A glutamate on one helix of the target, a HEPN domain-containing protein from Vibrionaceae, sits at the centre of this site, hydrogen-bonded to the backbone of a loop in the starting nanobody.

Target sequence: MTRSEIMKTAWNIAKEAAAKTGYKAKEFFSESLKMAWTMAKQEVKTIKERLVELGGKEYTAHNCNRVYLTLDQFNEITNLGYNLNEYRNKFYADLDDNRIYRKISKNGKSKIYHEFDLASWA

Starting nanobody: QLQLVESGGGLVQAGGSLRLSCTASGSSIFTGWFRQGPGKEREFVAVILGFGGETYYVDSVKGRFTISRDNAKNTLYLQMNSLKSEDTAVYYCAALTPIGLRLTDYWGKGTRVTVSS

Modelled complex:
């Protein structure tokens, strides 16, 4: 979750608490913000742990926070069913934006495609 | 699944006291009590916040009811003093748990409190 998503979640929780109790949303905002941060931390931990349990390879150097995936692991997560040349195609999850990317290298050039949002990974 | 089990209801004379208990089989963040009197809609009674422990009450019970929690026992309490006939209701333990952008309500089966004059 981004900081913006955390703030949105916190206000939504506070508004629902206000509706159920008759108090103002501001009474609940501090607690709701703590809840939203807890959800964000658990979500990140769960995604990273699931990727590593699937066999993904962590890479945390050079300001990268990534998990590299084989084609089979990619297809298991995304259910896209790609049949691609793994020599030229590399797959990774970026834990900073919760997206899976495909990097294609051909003729000394590379291109990066956003393939999947990890928020959709059931 | 979060499961909530209430106990402590019964028949009591006006001016008397009862203590309700609610045990949970999982974690929750907001926990509280609601009640439904005869012919009435369910209404908020009290809530205790999970992180700070701050408490909120409906005005009609302030100074008479006290909500508390024993985290080691995963048990929520409602101490009800100076009971009035208007307090007669089925009392429900509730856990309000955030799932996504929503608070999801989990409810117990309720425990009946009858206050006789």
């Amino acid at each position: 979750m981004t900081r913006s998503e955390i703030m949105k979640t916190a206000w939504n929780i506070a508004k629902e608490a206000a509706a159920k109790t008759g108090y103002k949303a501001k009474e609940f905002f501090s607690e709701s913000l703590k809840m939203a941060w807890t959800m964000a931390k658990q979500e990140v931990k769960t995604i990273k742990e699931r990727l590593v349990e699937l066999g993904g390879k962590e890479y945390t150097a050079h300001n990268c926070n990534r998990v590299y995936l084989t084609l089979d692991q990619f297809n298991e997560i995304t259910n896209l069913g790609y049949n691609l040349n793994e020599y030229r195609n590399k797959f990774y999850a970026d834990l900073d934006d919760n997206r899976i990317y495909r990097k294609i290298s051909k003729n000394g050039k590379s291109k990066i495609y956003h393939e999947f949002d990890l928020a959709s990974w059931a | 699944q979060l499961q909530l089990v209430e106990s402590g209801g019964g028949l009591v004379q006006a001016g008397g006291s009862l203590r309700l208990s609610c045990t949970a089989s999982g974690s929750s963040i907001f926990t509280g009590w609601f009640r439904q009197g005869p012919g009435k809609e369910r209404e908020f009674v009290a809530v205790i916040l999970g992180f700070g422990g701050e408490t909120y009450y409906v005005d009609s019970v302030k100074g008479r009811f006290t909500i508390s929690r024993d985290n080691a026992k995963n048990t929520l309490y409602l101490q009800m003093n100076s009971l009035k006939s208007e307090d007669t209701a089925v009392y429900y333990c509730a856990a309000l748990t955030p799932i996504g952008l929503r608070l999801t309500d989990y409810w117990g089966k309720g425990t009946r409190v009858t206050v006789s004059s």

All structures and outcomes here come from computation, and none has been checked in the laboratory. Numbering is sequential along each chain, without an antibody scheme, making that glutamate Glu31. Every substitution is in the binder, and each step is compared with the current lead.

## Step 1: Four aromatic rings

Q: What comes of valine 47 to histidine, phenylalanine 51 to tryptophan, glycine 100 to tryptophan and leucine 101 to tyrosine?

A: Predicted binding is weaker, and the variant cannot be placed reliably. Phe51 lies against target Glu31, Lys34 and Met35, where a larger ring may not fit, but any of the four could be responsible.

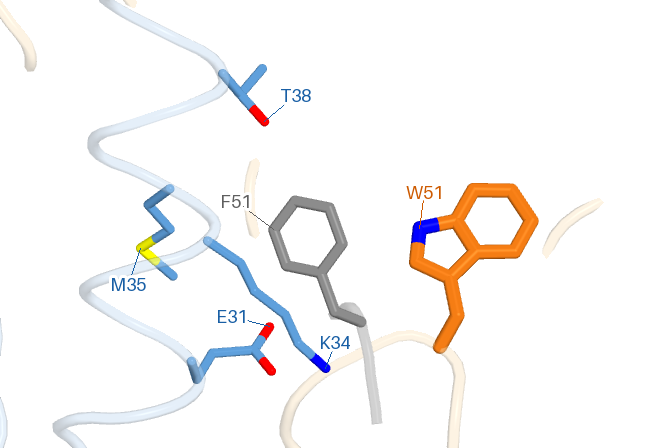
Phenylalanine 51 (gray) to tryptophan (orange), overlaid on the earlier pose beside target Glu31, Lys34 and Met35 (blue). These views use one predicted model apiece and draw its polar contacts as dashes; the text counts only contacts that most of the models share.

## Step 2: Val49 and Asn50

Q: How do leucine 49 to valine and glycine 50 to asparagine fare?

A: Predicted affinity falls, leaving the pose uncertain. Leu49 touches target Phe28 and Glu31, and Gly50's backbone bonds to that glutamate. The new side chains may distort this loop.

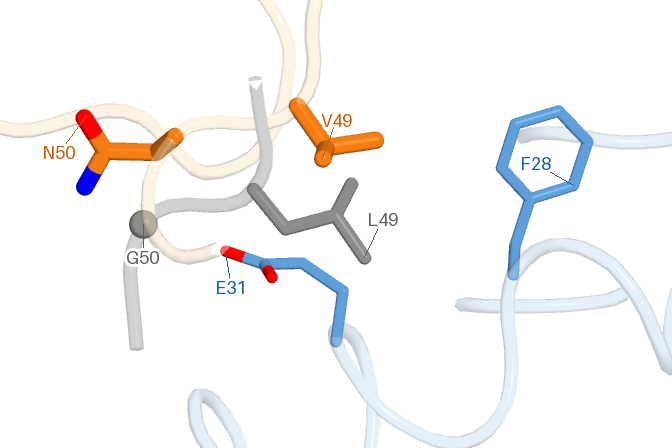
Leucine 49 to valine and glycine 50 to asparagine, by target Phe28 and Glu31.

## Step 3: Tyr49 and Lys50

Q: What about leucine 49 to tyrosine and glycine 50 to lysine?

A: Predicted binding is weaker, and no dependable pose emerges. Lysine could in principle pair with target Glu31, but these long side chains may crowd the loop.

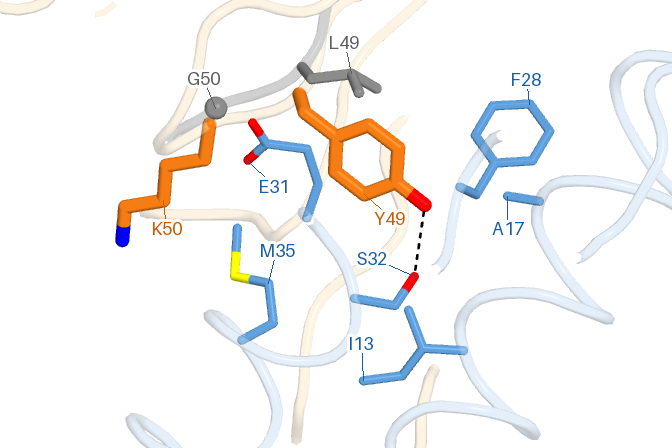
Leucine 49 to tyrosine and glycine 50 to lysine, near target Phe28, Glu31 and Met35.

## Step 4: Ile56 and Phe98

Q: What follows from tyrosine 56 to isoleucine and proline 98 to phenylalanine?

A: Predicted affinity falls sharply, with no trustworthy placement. Tyr56 rests against target Tyr23, Glu27 and Phe28 and bonds to the Glu27 backbone, while Pro98 meets target Met35 and Met39. Losing the tyrosine or crowding the methionines could each be costly.

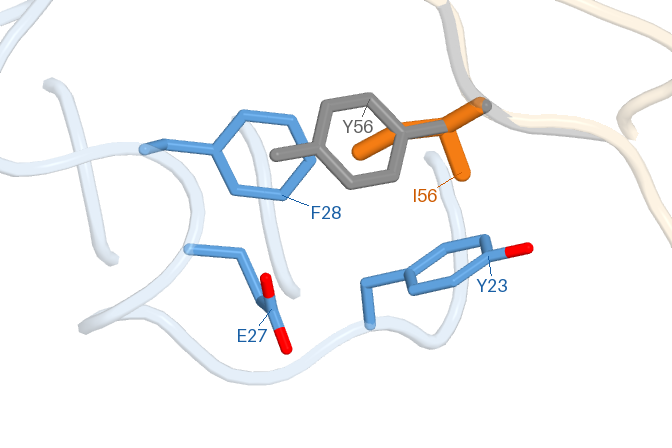
Tyrosine 56 to isoleucine, overlaid on the earlier pose with target Tyr23, Glu27 and Phe28.

## Step 5: Ala49 and Ser50

Q: What do leucine 49 to alanine and glycine 50 to serine do?

A: Predicted binding is stronger, making this the current lead. Ser50 keeps the backbone bond to target Glu31. Ala49 gives up target Phe28, which binder Phe30 now reaches, so small side chains may let the loops settle closer.

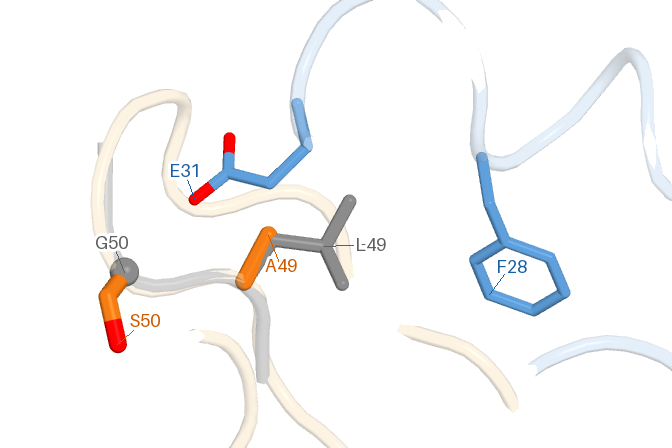
Leucine 49 to alanine and glycine 50 to serine, by target Phe28 and Glu31.

## Step 6: Trp28 and Ile102

Q: How do serine 28 to tryptophan and arginine 102 to isoleucine fare?

A: Predicted affinity falls. Position 28 only grazes target Met35 either way. Position 102 trades its salt bridge with target Glu16 for nonpolar contact with target Ile47, Leu118 and Ala119, apparently a poor exchange.

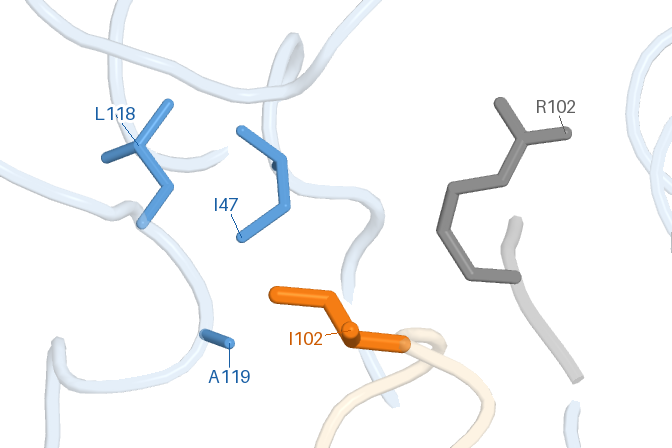
Arginine 102 to isoleucine near target Ile47, Leu118 and Ala119, with the old binder overlaid on the new pose.

## Step 7: Val98 and Asn100

Q: What happens with proline 98 to valine and glycine 100 to asparagine?

A: Predicted binding is about the same, so the current lead stays. Val98 retains contact with target Ile13 and Met39 but loses Met35, and Asn100 finds no lasting partner.

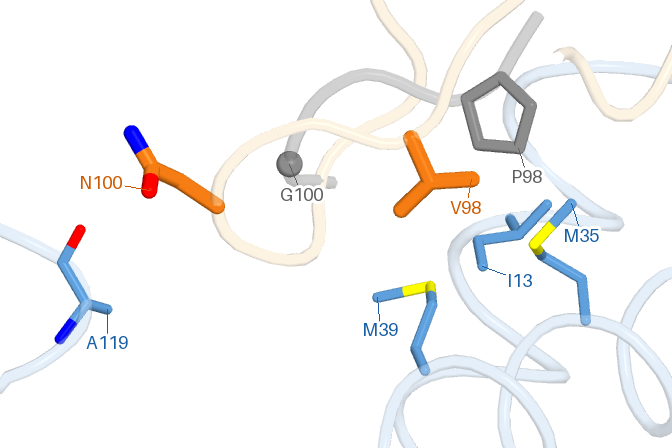
Proline 98 to valine and glycine 100 to asparagine, near target Ile13, Met35 and Met39.

## Step 8: Arg54 and Tyr101

Q: What about glutamate 54 to arginine and leucine 101 to tyrosine?

A: Predicted affinity rises, and both are kept. Glu54 had no stable contact, whereas Arg54 forms a salt bridge with target Glu27 and bonds to its backbone. Tyr101 keeps target Thr9 and adds Asn12. Together these seem to outweigh the backbone bonds to target Glu31 that binder Ser50 and Phe51 lose.

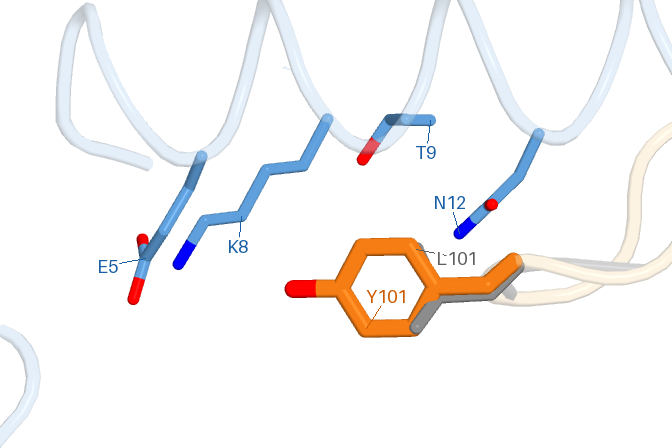
Leucine 101 to tyrosine, beside target Thr9 and Asn12.

## Step 9: Val98 and Asn100 revisited

Q: With Tyr101 next door, what do proline 98 to valine and glycine 100 to asparagine do?

A: Predicted affinity holds roughly level, and neither is adopted. Val98 again loses target Met35, and Asn100 remains unengaged. Binder Tyr101 gains target Met1 and Met39, while binder Phe30 loses target Ala17.

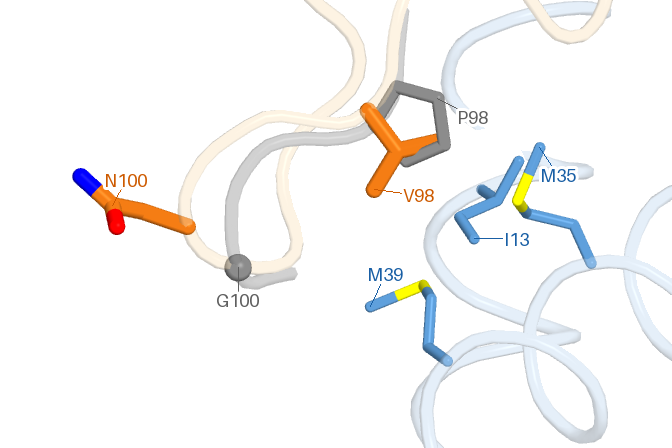
Proline 98 to valine and glycine 100 to asparagine, with target Ile13, Met35 and Met39.

## Step 10: Two glutamates

Q: What results from phenylalanine 51 to glutamate and proline 98 to glutamate?

A: Predicted binding is far weaker, and the pose is unresolved. Both original residues cover target methionines, where burying a charge is probably costly. Binder Glu51 might also repel target Glu31.

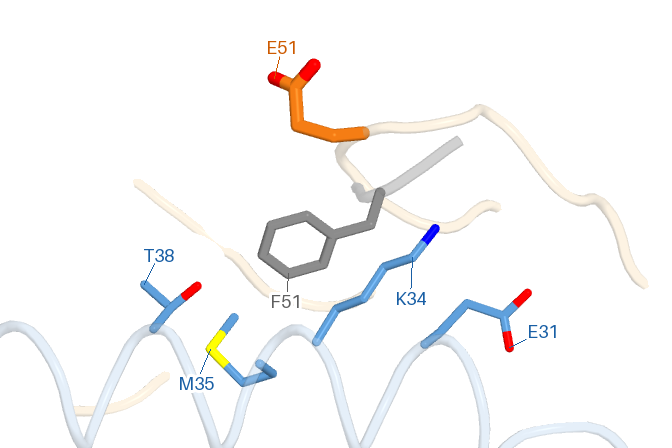
Phenylalanine 51 to glutamate, overlaid on the earlier pose with target Glu31, Lys34 and Met35.

## Step 11: His30 and Asn49

Q: How do phenylalanine 30 to histidine and alanine 49 to asparagine fare?

A: Predicted affinity falls steeply, without a reliable pose. Phe30 nestles among target Ala17, Phe28 and Glu31, and Ala49 touches that glutamate. More polar side chains may suit this close packing poorly.

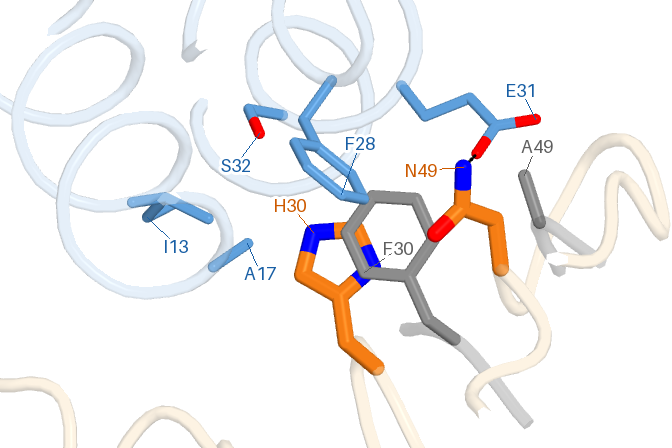
Phenylalanine 30 to histidine and alanine 49 to asparagine, near target Ala17, Phe28 and Glu31.

## Step 12: Arg49 and Glu105

Q: What comes of alanine 49 to arginine and aspartate 105 to glutamate?

A: Predicted binding is much weaker, and the binder's placement is unclear. Arginine may be too large beside target Glu31, and lengthening Asp105 may upset its salt bridge with target Lys20.

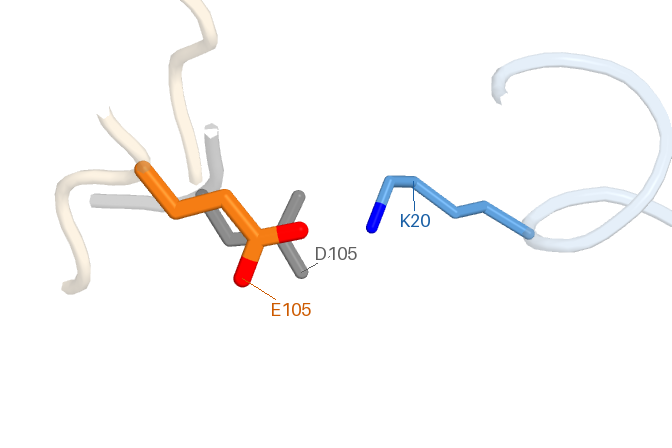
Aspartate 105 to glutamate, overlaid on the earlier pose beside target Lys20.

## Step 13: Pro29 and Asn100

Q: What about isoleucine 29 to proline and glycine 100 to asparagine?

A: A large fall in predicted affinity follows. Pro29 still touches target Met35 and Asn100 only brushes the target, but binder Phe30 loses target Ala17 and binder Tyr56 its bond to target Glu31. Since Asn100 was tolerated alongside Val98, proline's rigid backbone is the likelier cause.

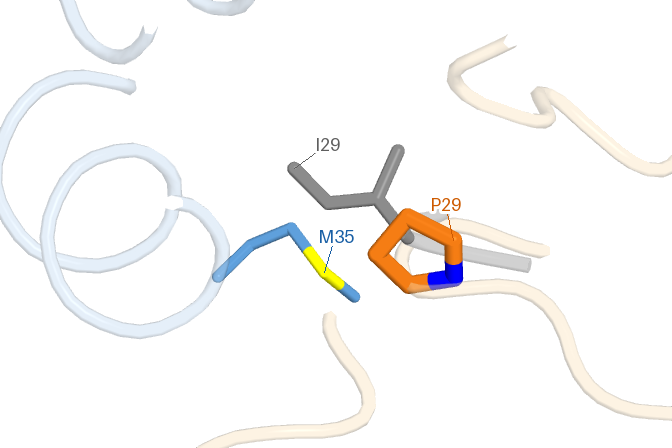
Isoleucine 29 to proline by target Met35, with the old binder overlaid on the new pose.

## Step 14: Across three loops

Q: What follows from isoleucine 29 to proline, alanine 49 to leucine, threonine 97 to arginine and proline 98 to valine?

A: Predicted binding is far weaker. Positions 29 and 98 keep their contacts, 97 stays free, and Leu49 regains target Phe28. However, the binder shifts, losing the salt bridge from its Arg54 to target Glu27. Pro29 is again a suspect, though not isolated.

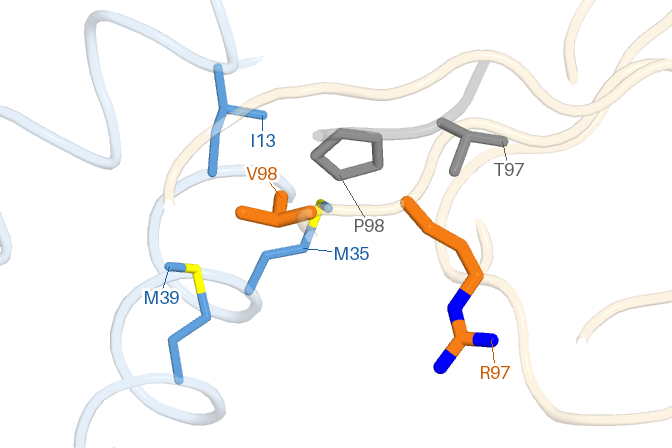
Proline 98 to valine and threonine 97 to arginine, with target Ile13, Met35 and Met39.

## Step 15: Arg28 and Val51

Q: What do serine 28 to arginine and phenylalanine 51 to valine do?

A: Predicted affinity falls a long way. Arg28 has no steady partner, while Val51 still meets target Lys34 and Met35. The pose moves and binder Leu103 loses its backbone bond to target Glu16, perhaps because valine cannot fill the ring's space.

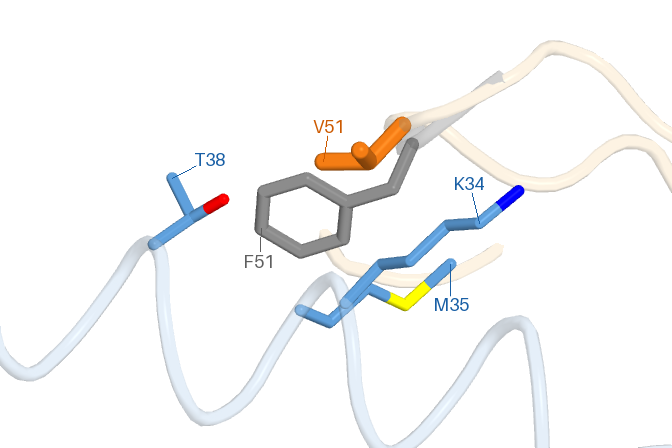
Phenylalanine 51 to valine by target Lys34 and Met35, with the old binder overlaid on the new pose.

## Step 16: Ser52 and Phe96

Q: How do glycine 52 to serine and leucine 96 to phenylalanine fare?

A: Predicted binding is stronger, and both join the current lead. Where Gly52 had no lasting contact, Ser52 bonds to target Glu31 through backbone and side chain, and binder Ser50 and Phe51 recover their backbone bonds to it. Phe96 lies against target Lys20, as leucine did, and may also contribute.

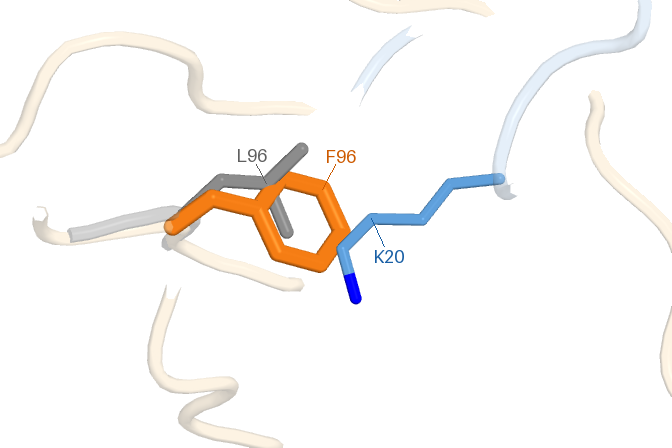
Leucine 96 to phenylalanine, against target Lys20.

## Step 17: Across two loops

Q: What results from serine 28 to alanine, isoleucine 29 to leucine, threonine 97 to lysine and proline 98 to valine?

A: Predicted affinity rises, and all four are kept. Their own contacts do not explain it: Leu29 and Val98 inherit the same partners, while Ala28 and Lys97 have no steady ones. The benefit may be indirect, as binder Tyr101 gains contact with target Met39 and a hydrogen bond to Glu43.

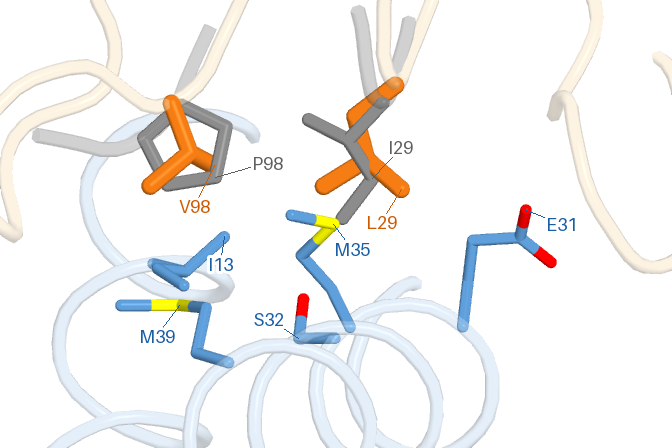
Proline 98 to valine and isoleucine 29 to leucine, near target Ile13, Glu31, Met35 and Met39.

## What the target wants

The best design combines steps 5, 8, 16 and 17, and its predicted binding is far stronger than at the start, with a confidently modelled interface.

Final nanobody: QLQLVESGGGLVQAGGSLRLSCTASGSALFTGWFRQGPGKEREFVAVIASFSGRTYYVDSVKGRFTISRDNAKNTLYLQMNSLKSEDTAVYYCAAFKVIGYRLTDYWGKGTRVTVSS

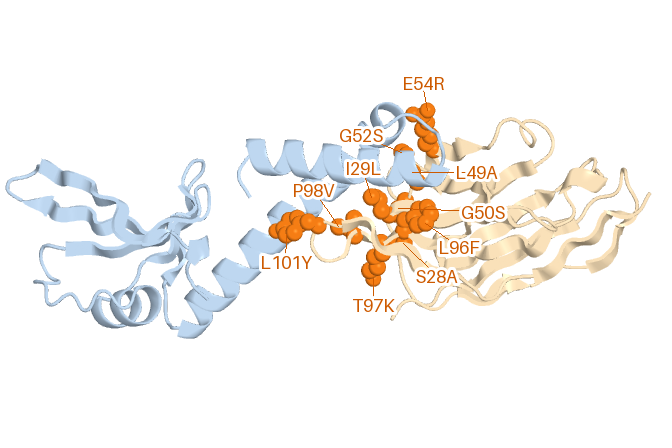
The final complex, with the target pale blue, the binder pale orange and the substituted side chains as orange spheres.

The predictions favor a binder loop that surrounds target Glu31 with hydrogen bonds, using small side chains at 49, 50 and 52. Around it they favor aromatic rings: binder Phe30 against target Ala17 and Phe28, binder Phe51 against target Lys34 and Met35, and binder Tyr56 against target Tyr23 and Phe28. Nonpolar residues at binder 29 and 98 cover target Met35, and binder Tyr101 reaches target Met39 and Glu43. Charges are matched, with binder Arg54, Arg102 and Asp105 facing target Glu27, Glu16 and Lys20 respectively.

The predictions disfavor bulky pairs at binder 49 and 50, proline at 29, charges over the target's methionines, and loss of the central rings or salt bridges. Because every step combines substitutions, each of these preferences remains an inference.